Scientist: What kind of surface does the nanobody cover on this target, the ribonuclease VapC from Methylococcaceae?

Colleague: Mostly the sides and ends of helices, together with the loops that follow them. The patch mixes aromatic rings and polar side chains with small residues that leave the backbone accessible.

Scientist: Here is the target sequence: MTQGNVAYVDTSALAKYYVVEDYSVEVKGYLSGLDRILLSDLTITEMRCLLARRKRMKLLGEGLDMVIYNTLLNHIEQGFFTVLGFENRHFKEAANLISMLPNCTLRTLDALHLAVATDYGLNRIATADNGIAEAAGVLGLEVDGFGF

And here is the starting nanobody: DVQLVESGGGSVQAGGSLRLSCAASGKTYSINAMGWFRQAPGKEREGVAAGRVFLDYWYYADSVKGRFTVSLDNAENTVYLQMNSLKPEDTALYYCAAKTDKTGSYRKVSDYDYWGQGTQVTVSS

Predicted complex (target, then binder):
């Protein structure tokens, strides 16, 4: 009966917690208010990619990309996040979402975030990505936005 | 198993400060949230501050906001409660608590499964 204070947090929002930038304080407060924080396997890969890019652009101190990535992995291992797995149906649904939302700028990885979140019955998404926020709104999801 | 030991209580004049410590031992890696609670004579145990340990973001009761600050020392597995501008109304037995269940809320007394024995804080006029 009770829905609980549960949200799917995509990579764009989660990164603001792990890498200090605009809205980091707001994201910390938002996460503290959740009963359960949901990520997906995609979040892990995208975070590694984000950190690698920041390192190549010399926006991180030496070795900090791996320190941050390992911190995320440790938080997952400790059970602070629930990590949703991908199955073949999620890739097919992502393609379907793009077809169903022709007026949204919804990229491949964005569609995968929405596909896994909706497949697991989540109705709330936290994001700092305008494209995901717009598409989620059209799908009837509650959107908690950061930076827009 | 998680064990919690509070220390740092005592008597102080109104307007003074105290710092409480809560040393955690045992399976400290399993702790999701920690909190400080207090119980004044004849009253229900109430929340003072609480937070999920990995976020280092702390919720405070309105009655203590701006006067009390929590900090976490991960190397020592110790949570501190800095209490400034103390008032006689702050007189209570102060408890440290830990929650290991990774789901659900962490802001109520009923959310916590491990408790210390408490440390007394007495604030005189």
């Amino acid at each position: 009966m009770t829905q609980g204070n549960v949200a799917y947090v995509d990579t764009s929002a989660l990164a603001k917690y792990y890498v200090v930038e605009d809205y980091s304080v707001e994201v910390k407060g938002y996460l503290s208010g959740l009963d359960r924080i949901l990520l997906s396997d995609l979040t892990i890969t995208e975070m590694r990619c984000l950190l690698a890019r920041r390192k190549r652009m010399k926006l991180l101190g030496e070795g900090l990309d791996m320190v941050i990535y390992n911190t995320l992995l440790n938080h997952i291992e400790q059970g602070f996040f629930t990590v949703l797995g991908f199955e073949n149906r999620h890739f097919k649904e992502a393609a379907n979402l793009i077809s169903m939302l022709p007026n949204c700028t919804l990229r491949t990885l964005d569609a995968l975030h929405l596909a896994v979140a909706t497949d697991y019955g989540l109705n709330r998404i936290a994001t700092a990505d305008n494209g995901i926020a717009e598409a989620a709104g059209v799908l009837g999801l509650e959107v908690d936005g950061f930076g827009f | 198993d998680v064990q919690l030991v509070e220390s740092g209580g005592g008597s102080v004049q109104a307007g003074g400060s105290l710092r409480l410590s809560c040393a955690a031992s045992g399976k400290t890696y399993s702790i999701n949230a920690m909190g400080w609670f207090r119980q004044a004579p004849g009253k229900e145990r109430e929340g003072v501050a609480a937070g999920r340990v990995f976020l280092d973001y702390w919720y405070y009761a309105d009655s203590v906001k701006g006067r009390f600050t929590v900090s976490l020392d991960n190397a020592e597995n110790t949570v501190y409660l800095q209490m400034n501008s103390l008032k006689p109304e702050d007189t209570a037995l102060y408890y440290c608590a830990a929650k290991t269940d990774k789901t659900g809320s962490y802001r109520k007394v009923s959310d916590y499964d491990y408790w210390g024995q408490g440390t007394q804080v007495t604030v005189s006029s």

I number both chains sequentially, without an antibody numbering scheme. How should I read your answers?

Colleague: Every structure and every change in binding is a prediction, and none is a measurement. Each mutant is compared with the baseline, the best design up to that point.

Scientist: What happens with S105Q, in the binder's CDR3?

Colleague: Predicted binding is stronger, and this mutant becomes the baseline. The starting design has no reliably modelled position on the target. With glutamine, Q105 hydrogen-bonds to the backbone of target G33, and both hydrogen-bonds to and rests against target D35. A longer polar side chain may reach that helix end more easily than serine, though there are no trustworthy earlier contacts to compare.

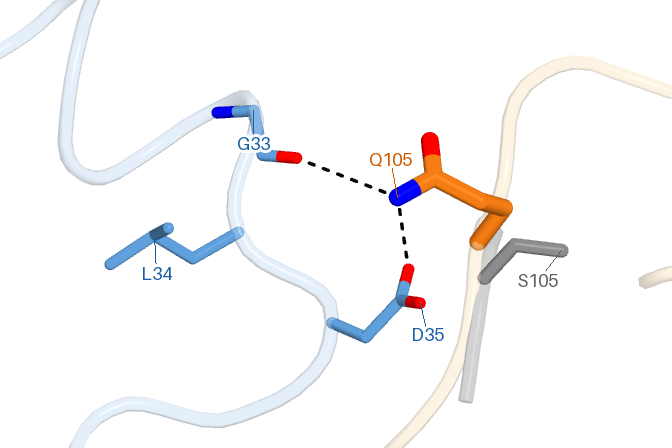
S105Q beside target G33, L34 and D35, with the old side chain in gray, the new one in orange and target residues in blue. Throughout, dashed lines are the polar contacts of just the one model drawn; the discussion ignores those that don't recur across predictions.

Scientist: And N32Y, in CDR1?

Colleague: The calculation strongly disfavors it. Binder N32 only grazes target F80, and with tyrosine the complex can no longer be modelled with confidence. A ring next to a phenylalanine sounds attractive, but there may be too little room for one. That faint original contact does not itself explain so large a loss.

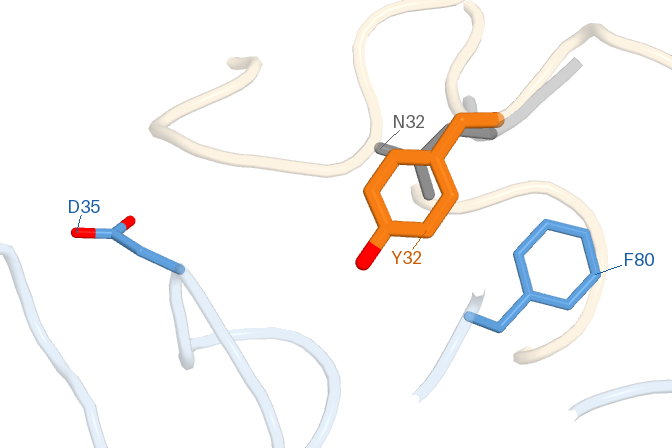
N32Y with target D35 and F80.

Scientist: What does Y57M do in CDR2?

Colleague: It is expected to hurt badly. Binder Y57 lies against K28, G29 and S32 on a target helix, whereas the methionine mutant has no dependable placement. Glycine lacks a side chain, so G29 offers a flat spot that may suit a rigid ring better than a flexible chain.

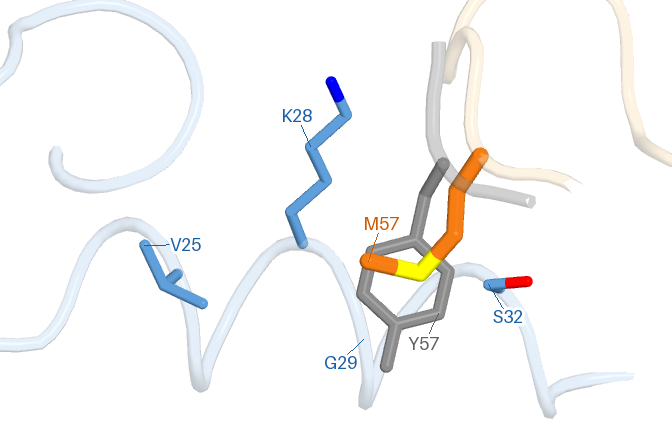
Y57M with target V25, K28, G29 and S32.

Scientist: How about Y106F, in CDR3?

Colleague: It is predicted to be tolerated, with little change, so the baseline keeps its tyrosine. Binder Y106 leans on target S32 and hydrogen-bonds to both its side chain and its backbone. Phenylalanine still leans there but has no hydroxyl to make those bonds, and binder V53 also loses touch with target F80. Apparently the bonds are dispensable with this ring in place.

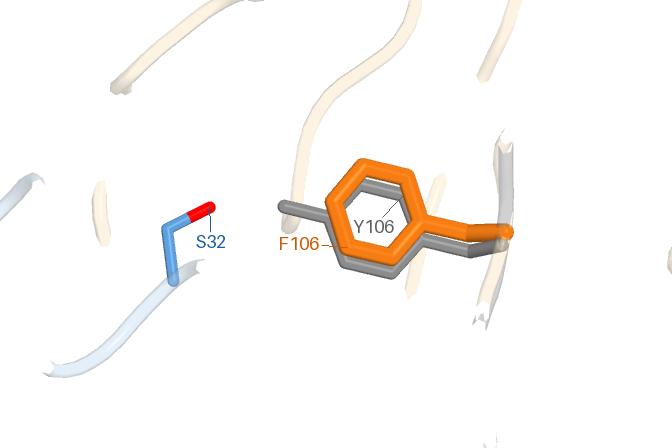
Y106F with target S32.

Scientist: What about L55Y, in CDR2?

Colleague: Predicted binding is much weaker. Binder L55 nestles among target Y17, L31 and S32, a largely hydrophobic setting that suits leucine. With tyrosine, the binder's position becomes uncertain. My inference is that the longer ring and its polar tip do not fit that space.

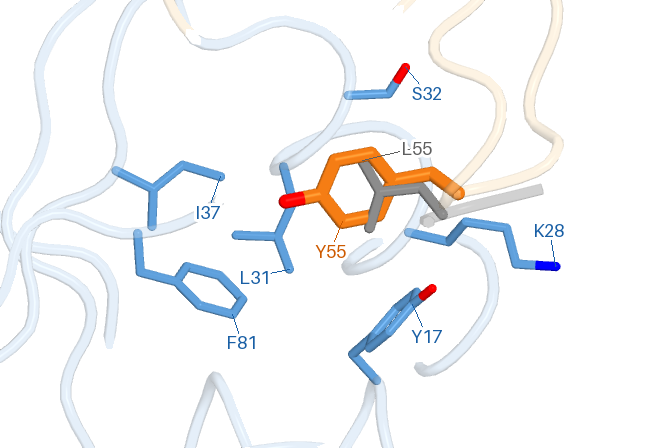
L55Y with target Y17, K28, L31, S32, I37 and F81.

Scientist: Does I31L, in CDR1, change anything?

Colleague: The calculation rates it about level with the baseline, and it is not kept. Either side chain just brushes target F80. Binder Y29 picks up a contact with target Q78, without an evident benefit. Position 31 seems to lie at the rim, where moving a methyl branch matters little.

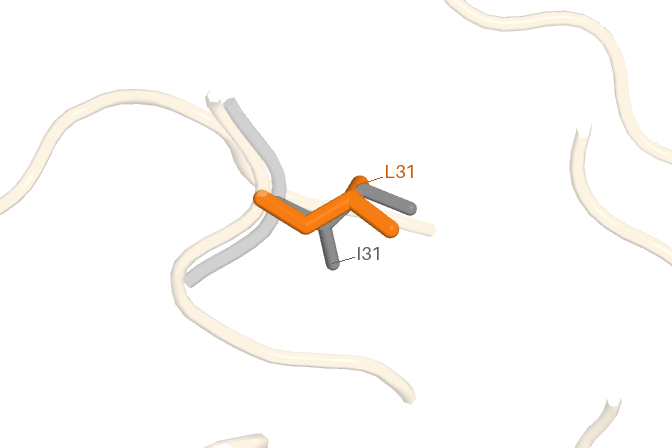
I31L, with no target residue near enough to be drawn.

Scientist: And L55I?

Colleague: Predicted binding is essentially unchanged, so leucine stays. Isoleucine preserves the contacts with target Y17 and L31 and touches K28 in place of S32. Set beside the tyrosine result, this suggests that the site accepts a medium-sized aliphatic group without being fussy about its branching.

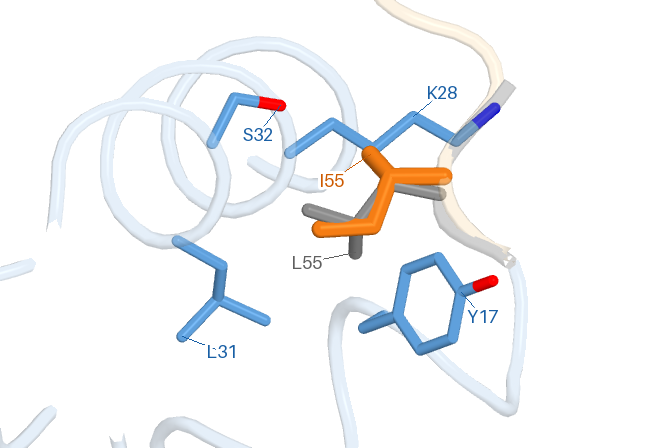
L55I with target Y17, K28, L31 and S32.

Scientist: How does Y57K fare?

Colleague: It is predicted to be very damaging. The ring that covers target K28, G29 and S32 is gone, and no convincing complex emerges. Lysine could be repelled by K28, but uncharged methionine also does badly, so loss of the ring is the simpler explanation.

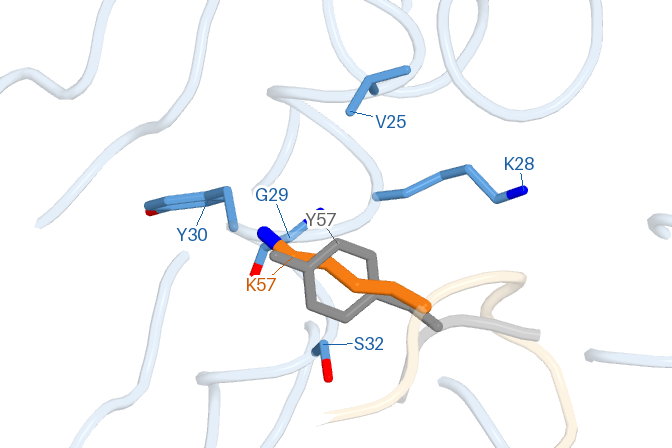
Y57K laid onto the baseline's pose, with target V25, K28, G29, Y30 and S32.

Scientist: And Y57L?

Colleague: That is heavily disfavored by the calculation too. In place of tyrosine's fit along the target helix around G29, there is again no well-defined arrangement. Leucine is hydrophobic and uncharged, so greasiness alone seems insufficient. The broad flat face probably matters, although these mutants cannot separate the ring's role from the hydroxyl's.

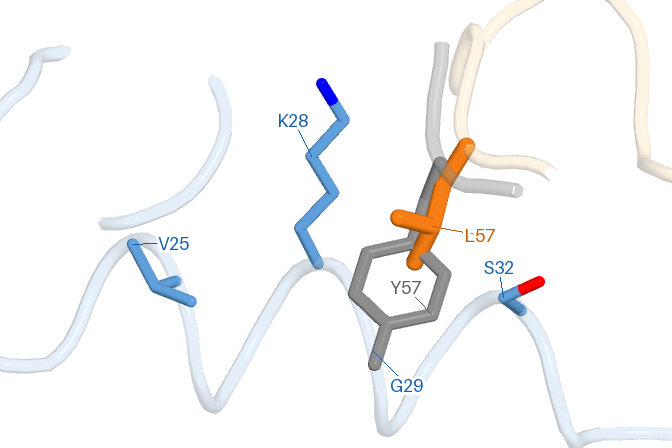
Y57L with target V25, K28, G29 and S32.

Scientist: What is the effect of I31V?

Colleague: It is predicted to be neutral, and the baseline stands. Valine is one carbon smaller, yet it skims target F80 much as isoleucine does. That agrees with the leucine result: this binder position appears to contribute little to the interface.

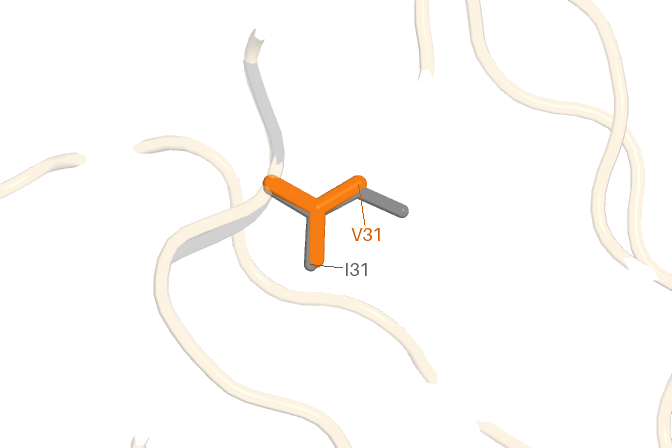
I31V, with no target residue within drawing range.

Scientist: What about G104N, in CDR3?

Colleague: Predicted binding falls sharply. Binder G104 makes a backbone-to-backbone hydrogen bond with target D35, and the asparagine mutant cannot be placed reliably. Such a bond needs the main chains to approach closely. Any side chain might obstruct that, or the loop may need a bend that glycine adopts most easily.

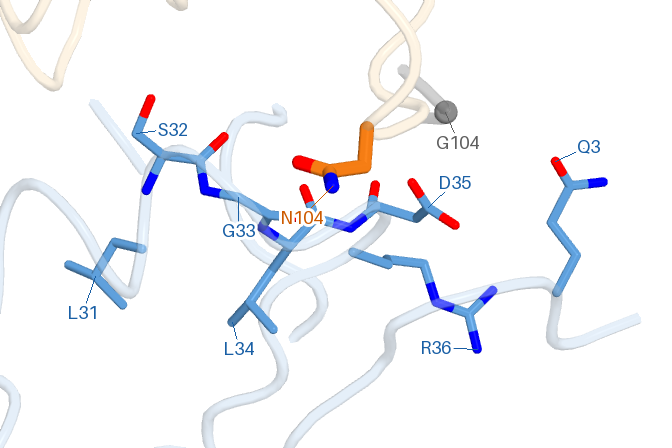
G104N laid onto the baseline's pose, with target Q3, L31, S32, G33, L34, D35 and R36.

Scientist: And Y59R, in CDR2?

Colleague: It is expected neither to help nor to hurt, and is not carried forward. Binder Y59 rests on target S32. Arginine instead hydrogen-bonds to S32 and to the backbone of target G29, while the contact between binder V53 and target F80 disappears. The gains and losses may cancel; new hydrogen bonds do not guarantee a better prediction.

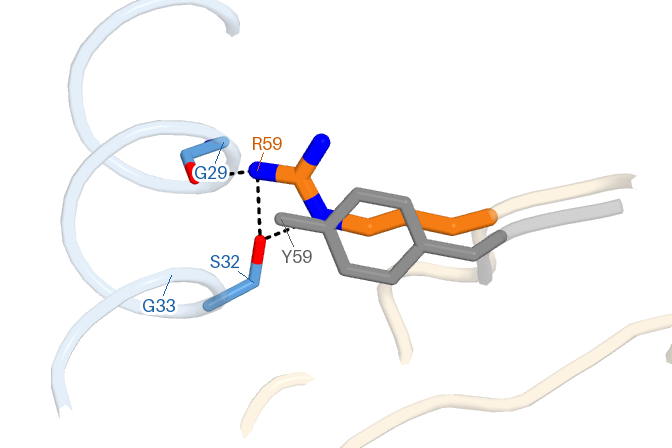
Y59R with target G29, S32 and G33.

Scientist: What happens with K102P, in CDR3?

Colleague: The calculation disfavors it by a wide margin. Binder K102 stretches over target G79 and F80 and hydrogen-bonds to the backbone of Q78, at a helix end where free carbonyls can welcome an amine. With proline, the docking becomes unreliable. Proline lacks that reach and that amine, and it also constrains the loop, so any of these could be responsible.

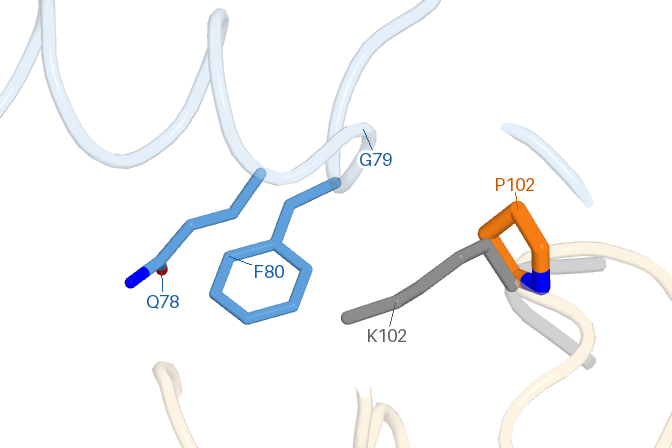
K102P with target Q78, G79 and F80.

Scientist: What does Y106Q do?

Colleague: It is predicted to be advantageous, and it joins S105Q in the baseline. Glutamine keeps tyrosine's hydrogen bonds to the side chain and backbone of target S32 but gives up the ring contact. Binder Y59 gains a hydrogen bond to S32, while binder V53 and F54 lose contacts with target F80 and Y17, respectively. Since phenylalanine makes little difference, the benefit may come from combining hydrogen bonding with a slimmer shape that lets neighbors adjust.

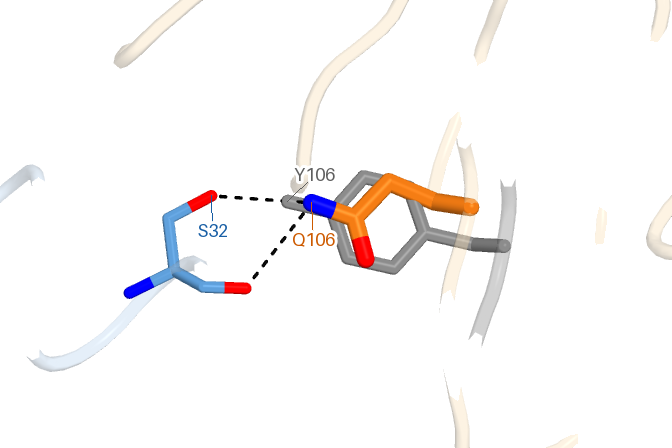
Y106Q with target S32.

Scientist: And Q105R?

Colleague: It is favored by the calculation, so arginine replaces glutamine in the baseline. Binder Q105 hydrogen-bonds to target D35 and the backbone of G33, whereas R105 makes only glancing contact with D35. Elsewhere, binder R52 now presses against target S32 and hydrogen-bonds to its backbone, and binder T103 meets D35. Binder F54 loses its contact with target F81, Y57 its contact with S32, and Y59 its hydrogen bond to S32. Arginine's own contacts do not explain the gain. Attraction to the acidic D35 or a resettling of the loops might, but no salt bridge is modelled.

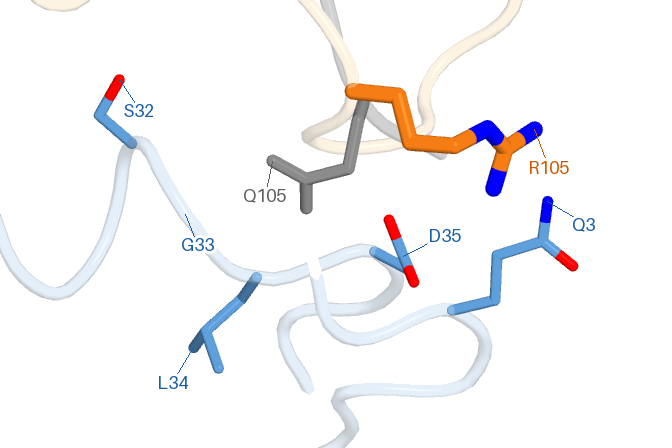
Q105R with target Q3, S32, G33, L34 and D35.

Scientist: Which design comes out best overall?

Colleague: The one carrying S105R+Y106Q. Its predicted binding is much stronger than the starting design's, though confidence in the modelled interface is only moderate.

Its sequence is: DVQLVESGGGSVQAGGSLRLSCAASGKTYSINAMGWFRQAPGKEREGVAAGRVFLDYWYYADSVKGRFTVSLDNAENTVYLQMNSLKPEDTALYYCAAKTDKTGRQRKVSDYDYWGQGTQVTVSS

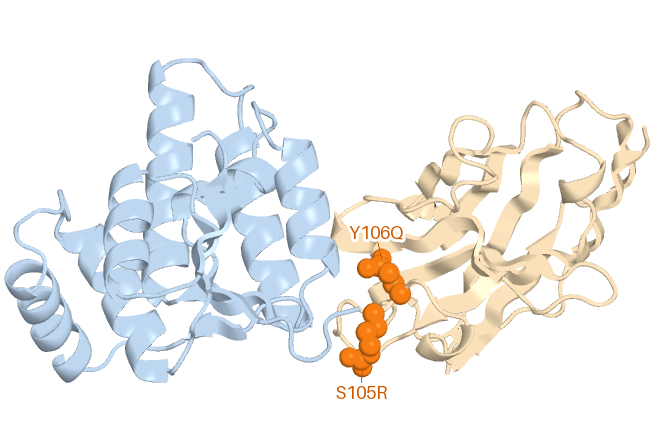
The whole final complex, with the target in pale blue, the binder in pale orange and the side chains that differ from the start as orange spheres.

Scientist: So what does this target want from a binder?

Colleague: The predictions favor a close fit along the target helix from V25 to G33 and the loop after it. In the binder's CDR2, that means tyrosine at 57 over target V25, K28 and G29, and leucine or isoleucine at 55 against Y17 and L31. Binder F54 contacts target Y17, H75 and F80, and binder R52 hydrogen-bonds to the backbone of L31, S32 and L34, though no mutant tests either.

In CDR3, they favor glycine at 104 for backbone bonds to target L34 and D35, lysine at 102 across G79 and F80, arginine at 105 near D35, and glutamine at 106 bonding to S32. Binder position 31 tolerates similar aliphatic residues, and 59 accepts tyrosine or arginine. The changes to avoid, by these predictions, are methionine, lysine or leucine at 57, tyrosine at 32 or 55, asparagine at 104 and proline at 102.